The target is the BH2864 protein of Halalkalibacterium halodurans.

Target sequence: MYVTLKELSDYLELPEAYLENQIQAGHVKAYFIDGTYVVNQASFAWYKEQLDKKREESRREEQELPEDWDAKDED

Starting minibinder sequence: SMSIIDQIMFLTFLTRQAANNGATENQVNSLISQVESLMKKAPKKKRKKLRSLKKMLLKIRRKVRRKKKKKKKQ

The two are predicted to dock like this:
Amino acid sequence: MYVTLKELSDYLELPEAYLENQIQAGHVKAYFIDGTYVVNQASFAWYKEQLDKKREESRREEQELPEDWDAKDED
Amino acid sequence: SMSIIDQIMFLTFLTRQAANNGATENQVNSLISQVESLMKKAPKKKRKKLRSLKKMLLKIRRKVRRKKKKKKKQ
Repeated sequence: MYVTLKELSDYLELPEAYLENQIQAGHVKAYFIDGTYVVNQASFAWYKEQLDKKREESRREEQELPEDWDAKDED
Repeated sequence: SMSIIDQIMFLTFLTRQAANNGATENQVNSLISQVESLMKKAPKKKRKKLRSLKKMLLKIRRKVRRKKKKKKKQ
């Protein structure tokens, strides 16, 4: 499923500028159509799943403060 | 702006793609530069992960350079 750069940014919750830089560096395959980049969202499905898991872990561990967090090794 | 965690996860994803699908030397060097830049900003705890990513990228770069060297000899 192909989406615009803006749609990918909304999907991953990552800045457009960051994703655009990765496209320009050749790390993200994209097509330039009608003045915008179009990318295959399916290429990010595994990454999105990992990202959602990590963001949920962070929310659940709300005590992720700098003071004593580094003393723990596990989730 | 993008969190350190989000950046580490994206670079991990790109590194896996480079290992699995192949990459040019320029692409690998670009990834190494991004990892090094992030290490300057990251807390000490996160630098261990970033060093691991850099190690993987350096291994990939050695492979790419060996292939280029063999091509030139042929």

All structures and outcomes described here are computed rather than measured.

The first mutant changes binder I to L at position 5 and S to D at position 30. Predicted affinity goes up, making it the baseline. The pose shifts, and position 5, in helix 1, trades target K54 for L65. In helix 2, D30 keeps serine's hydrogen bond to target H27 and adds packing against it. Either change could be responsible.

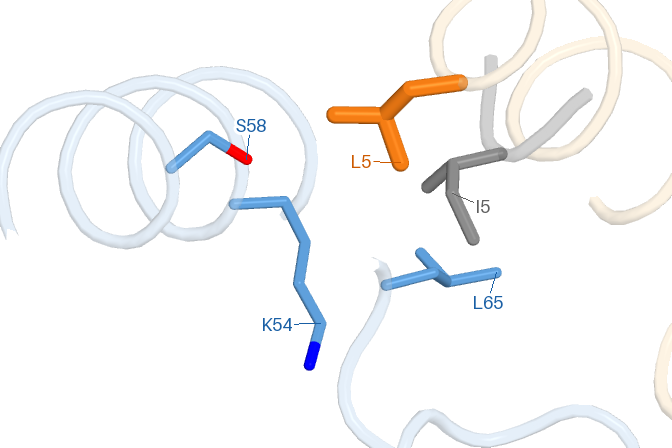
I to L at position 5 with target K54, S58 and L65 (old side chain gray, new orange, target blue). Throughout, dashed lines are the polar contacts of just the one model drawn; a bond that most other predictions lack is treated as absent in the text.

With Q to R at position 27 and L to K at position 31, the binder is predicted to hold far less firmly. Position 27 loses its hydrogen bond to the target's G26 backbone and its packing on H27. Although K31 gains a hydrogen bond to that histidine, added positive charge may suit this loop poorly.

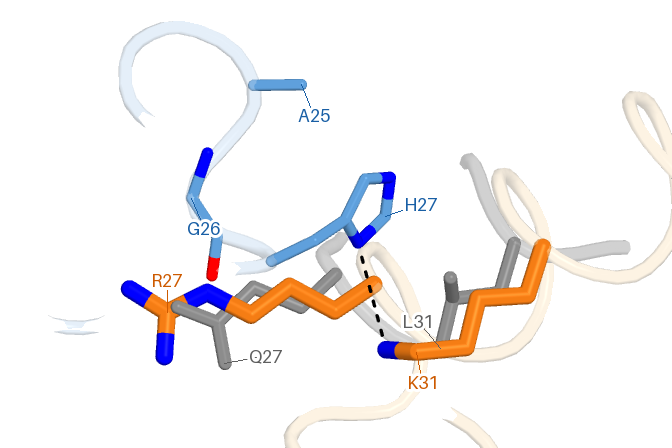
Q to R at position 27 and L to K at position 31, with target G26 and H27.

Changing M to T at position 9 and L to Y at position 14 seems to hurt modelled binding badly. Methionine reaches target Q50, L51, K54 and W69; the shorter threonine swaps the last two for Y47. Tyrosine touches target V28 as well as H27, and the pose shifts. Lost reach or added bulk could be the cause.

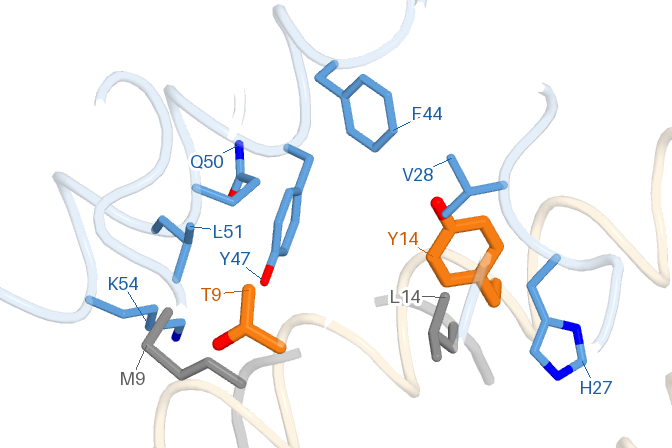
M to T at position 9 and L to Y at position 14, with target H27, Y47 and L51.

Modelling Q to H at position 34 with K to Y at position 49 suggests little effect on binding, and the baseline stays. The binder loses Q34's hydrogen bond to target Q22 and, in helix 3, K49's packing on target L65 and W69. Neither interaction appears essential.

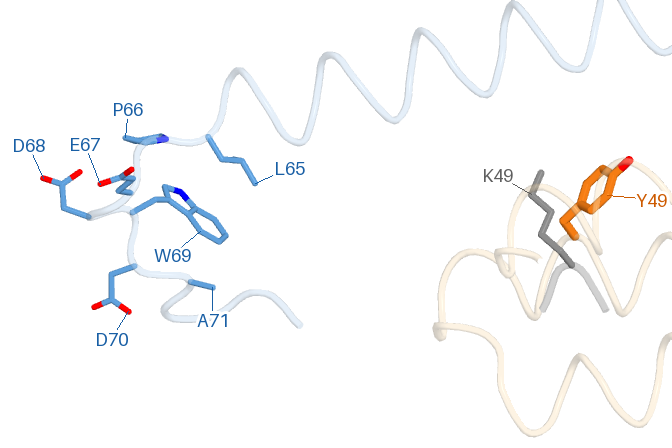
K to Y at position 49, with target L65 and W69.

In silico, L to I at position 5 with L to S at position 31 looks like a large downgrade. Position 5 leaves target L65 and only grazes K54, while serine scarcely reaches target H27. The smaller side chain may leave that histidine unsupported, though the reversion could also contribute.

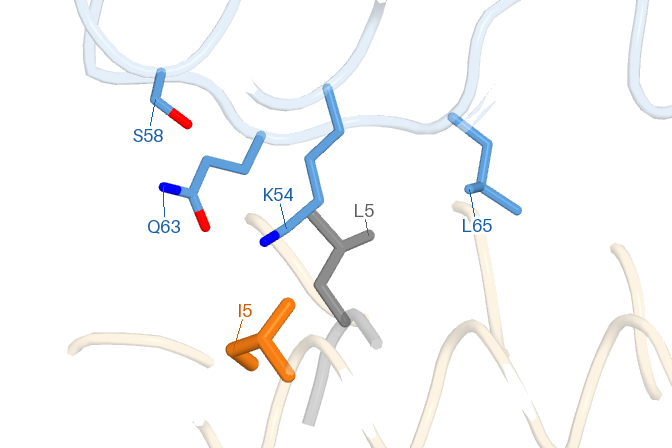
L to I at position 5, with target K54 and L65.

Predicted affinity goes up for R to E at position 16, which joins the baseline. Arginine, in helix 1, lies against target W46, whereas glutamate has no stable partner. The benefit may be indirect: the pose shifts, moving binder L5 from target L65 to R55 and bringing binder L14 onto target Q22.

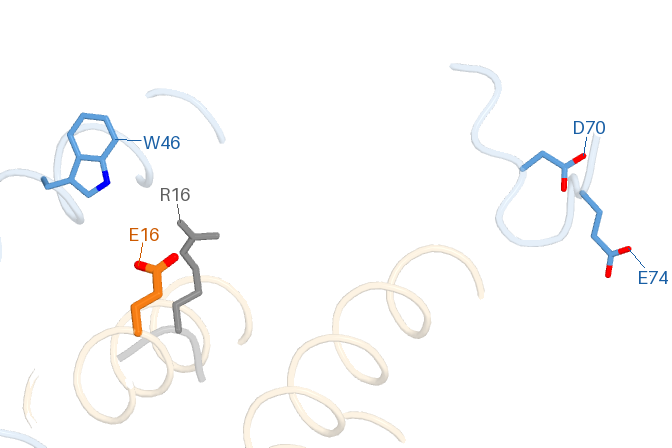
R to E at position 16, with target W46, D70 and E74.

With M to Y at position 2, the binder's predicted hold is much weaker. This loop position still meets target L14, P15 and Y18, but binder L5 loses target R55 and binder D6 loses target L14. A rigid ring may fit less readily than flexible methionine.

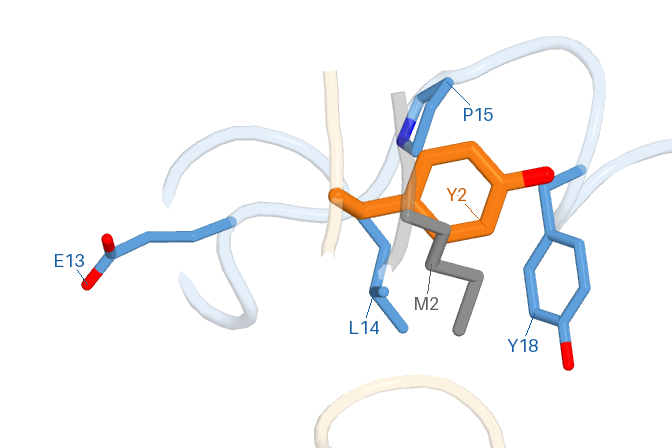
M to Y at position 2, with target L14, P15 and Y18.

Changing L to I at position 14 and K to L at position 46 seems to harm computed binding greatly. Isoleucine keeps target H27 but loses Q22, and binder F10 parts from target V28. Position 46 has no steady contact either way, so isoleucine's branching near the backbone is a plausible, unisolated cause.

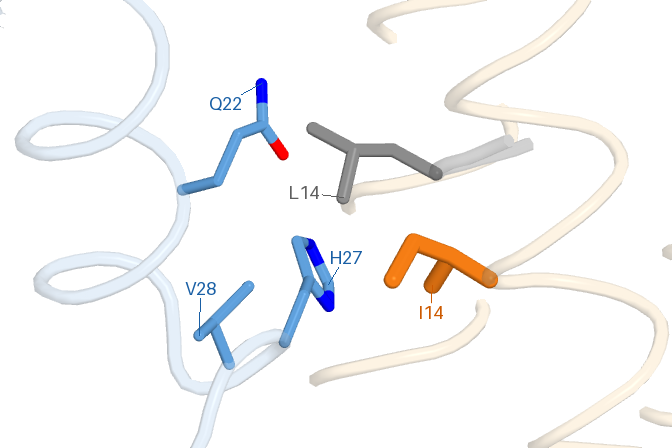
L to I at position 14, with target Q22, H27 and V28.

Modelling F to L at position 10 with L to N at position 31 indicates far poorer binding. In the baseline, phenylalanine nests among target L14, Y18, L19, Q22, V28, F44 and Y47, and L31 rests on target H27. The mutant cannot be placed reliably, so lost hydrophobic packing is only an inference.

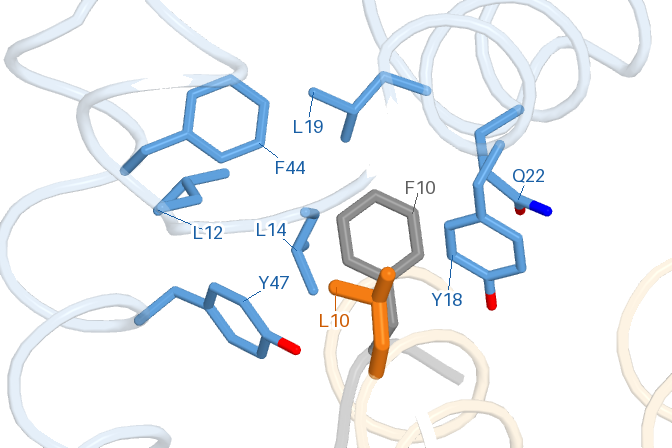
F to L at position 10, with target Y18, F44 and Y47.

Computationally, F to E at position 10 with K to R at position 46 is a severe setback. Again no trustworthy pose emerges. Binder K46 has no lasting contact to lose, so the likelier cause is a carboxylate in phenylalanine's largely hydrophobic pocket.

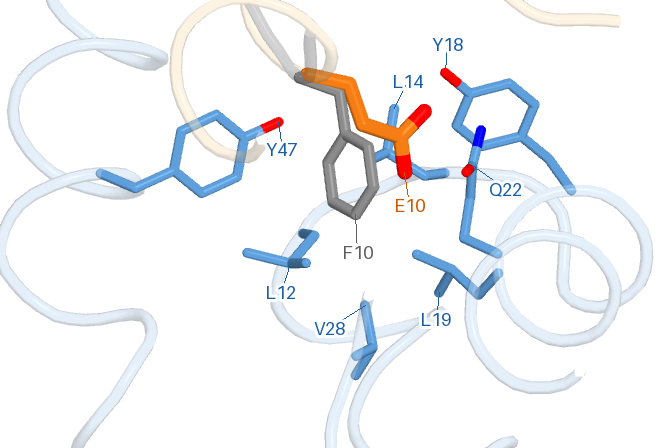
F to E at position 10, overlaid on the baseline pose, with target Y18, L19 and Y47.

Predicted affinity rises for K to Y at position 46 with K to A at position 70, and both are carried forward. Neither helix 3 position touches the target steadily before or after, and binder L5 loses target R55. The contacts do not explain the gain.

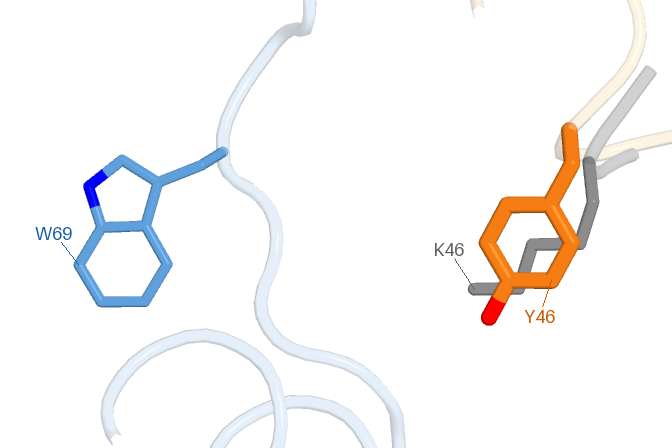
K to Y at position 46, with target W69.

With Q to L at position 27 and K to R at position 49, the binder is expected to hold less firmly. Leucine retains packing on target G26 and H27 but cannot make glutamine's hydrogen bond. Position 49, unengaged in the baseline, now puts positive charge near target K54, possibly causing repulsion.

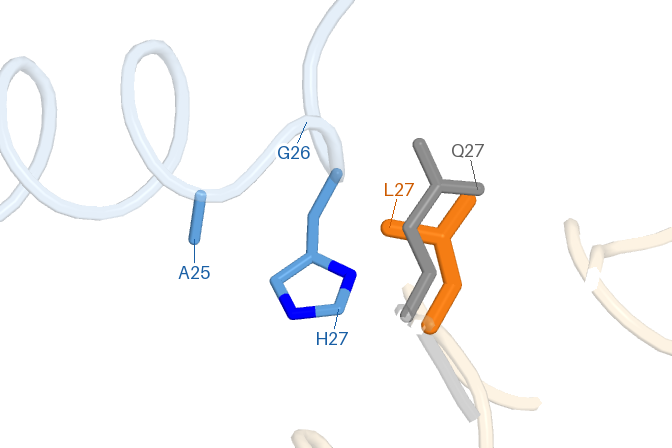
Q to L at position 27, with target G26 and H27.

Changing F to I at position 10 and F to Y at position 13 seems to hurt predicted binding. Within the target's pocket, isoleucine reaches only Y18 and Y47. Tyrosine preserves packing on target F44 and Y47 and adds a hydrogen bond to the S43 backbone, apparently too little to offset an underfilled pocket.

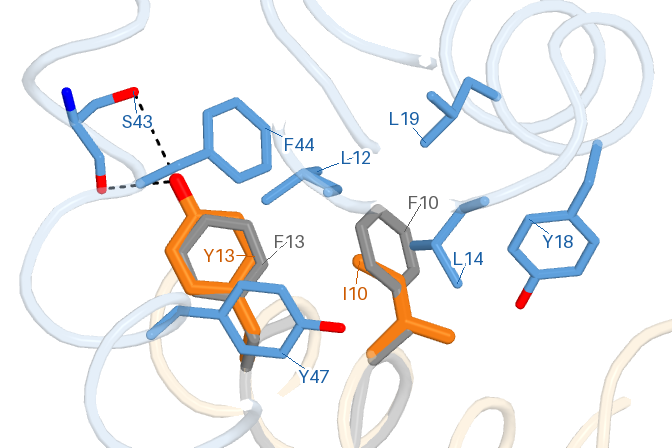
F to I at position 10 and F to Y at position 13, with target Y18, S43 and Y47.

Modelling Q to T at position 27 suggests roughly unchanged binding, and the baseline keeps glutamine. Threonine still lies against target G26 and H27 without the backbone hydrogen bond. That bond therefore seems dispensable, and its loss alone is unlikely to explain the earlier results here.

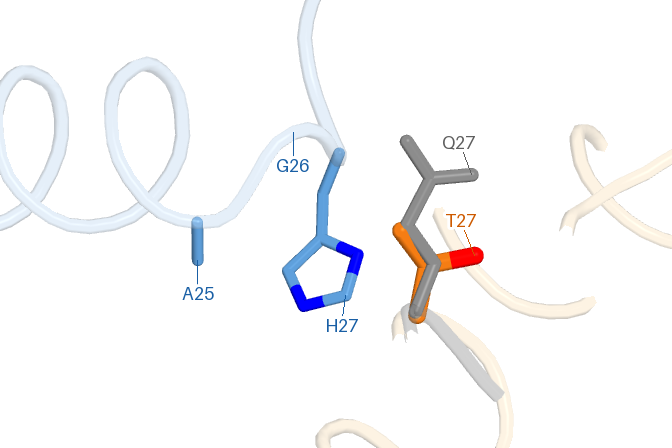
Q to T at position 27, with target G26 and H27.

In silico, D to R at position 6 looks like a major downgrade. Aspartate, in helix 1, touches target L14 and forms a salt bridge with target R55. Arginine instead engages target E13, by salt bridge and backbone hydrogen bond, and touches target L51. These apparently cannot replace the original pairing.

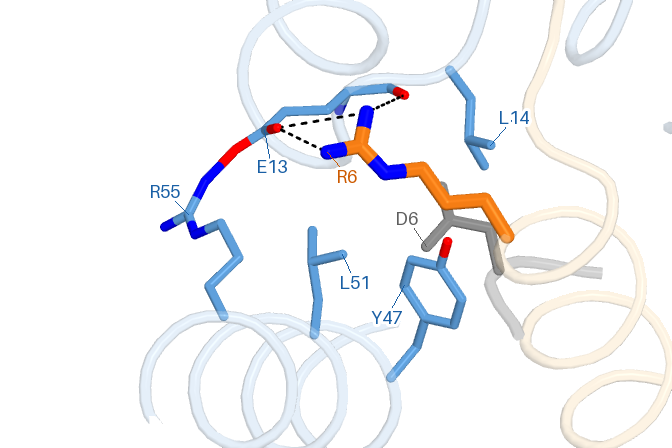
D to R at position 6, with target E13, L51 and R55.

Predicted affinity falls steeply for L to P at position 5. Leucine's packing on target K54 disappears, as does the salt bridge between binder K45 and target E61. Proline, lacking a backbone amide hydrogen, may also disturb the start of helix 1.

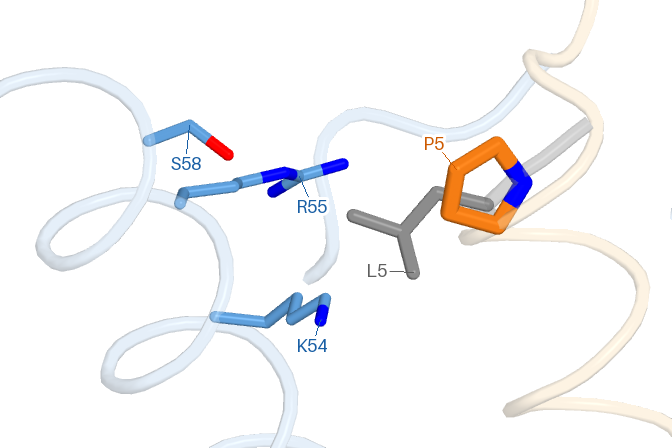
L to P at position 5, with target K54, R55 and S58.

With F to V at position 10 and Q to I at position 17, the modelled hold is far weaker. Valine retains only Y18 of the target's pocket, while position 17 exchanges a glancing contact with target S43 for one with H27. The vacated pocket probably dominates.

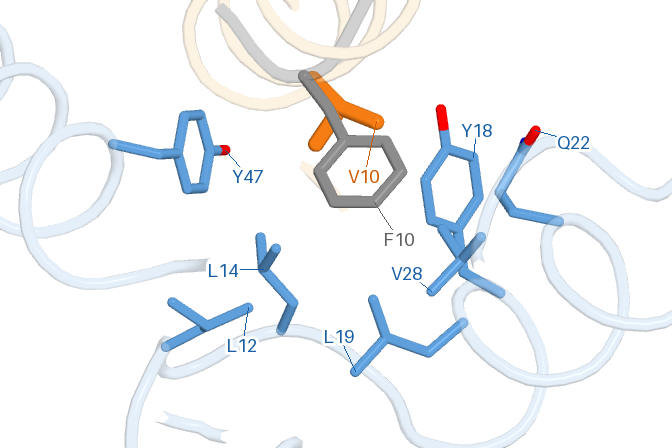
F to V at position 10, with target Y18, V28 and Y47.

The best design combines I to L at position 5, R to E at position 16, S to D at position 30, K to Y at position 46 and K to A at position 70. Its interface is confidently modelled, and its predicted binding far exceeds that of the starting design.

Final sequence: SMSILDQIMFLTFLTEQAANNGATENQVNDLISQVESLMKKAPKKYRKKLRSLKKMLLKIRRKVRRKKKAKKKQ

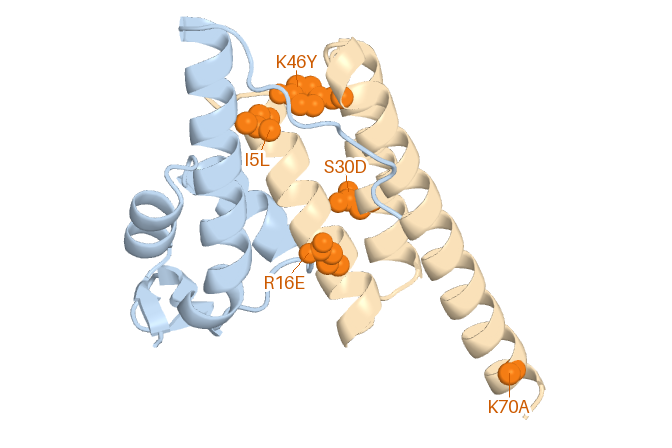
The final complex, with target pale blue, binder pale orange and changed side chains as orange spheres.

Against this target, the predictions favor a binder anchored by helix 1. Phenylalanine at position 10 fills the hydrophobic pocket, and every mutant replacing it fares worse, though each carries a second change. Around it, the favored residues are flexible methionines at positions 2 and 9, leucines at 5 and 14, an aromatic ring at 13, and aspartate at 6 opposite target R55. In helix 2, D30 and L31 support target H27, while the hydrogen bonds from binder Q27 and Q34 appear optional. Glutamate is preferred to arginine at position 16, and Y46 and A70 are favored as a pair, all without steady contacts.

The predictions most directly disfavor tyrosine at binder position 2, proline at 5 and arginine at 6. Paired changes also argue against smaller or charged residues at 10 and polar residues at 31.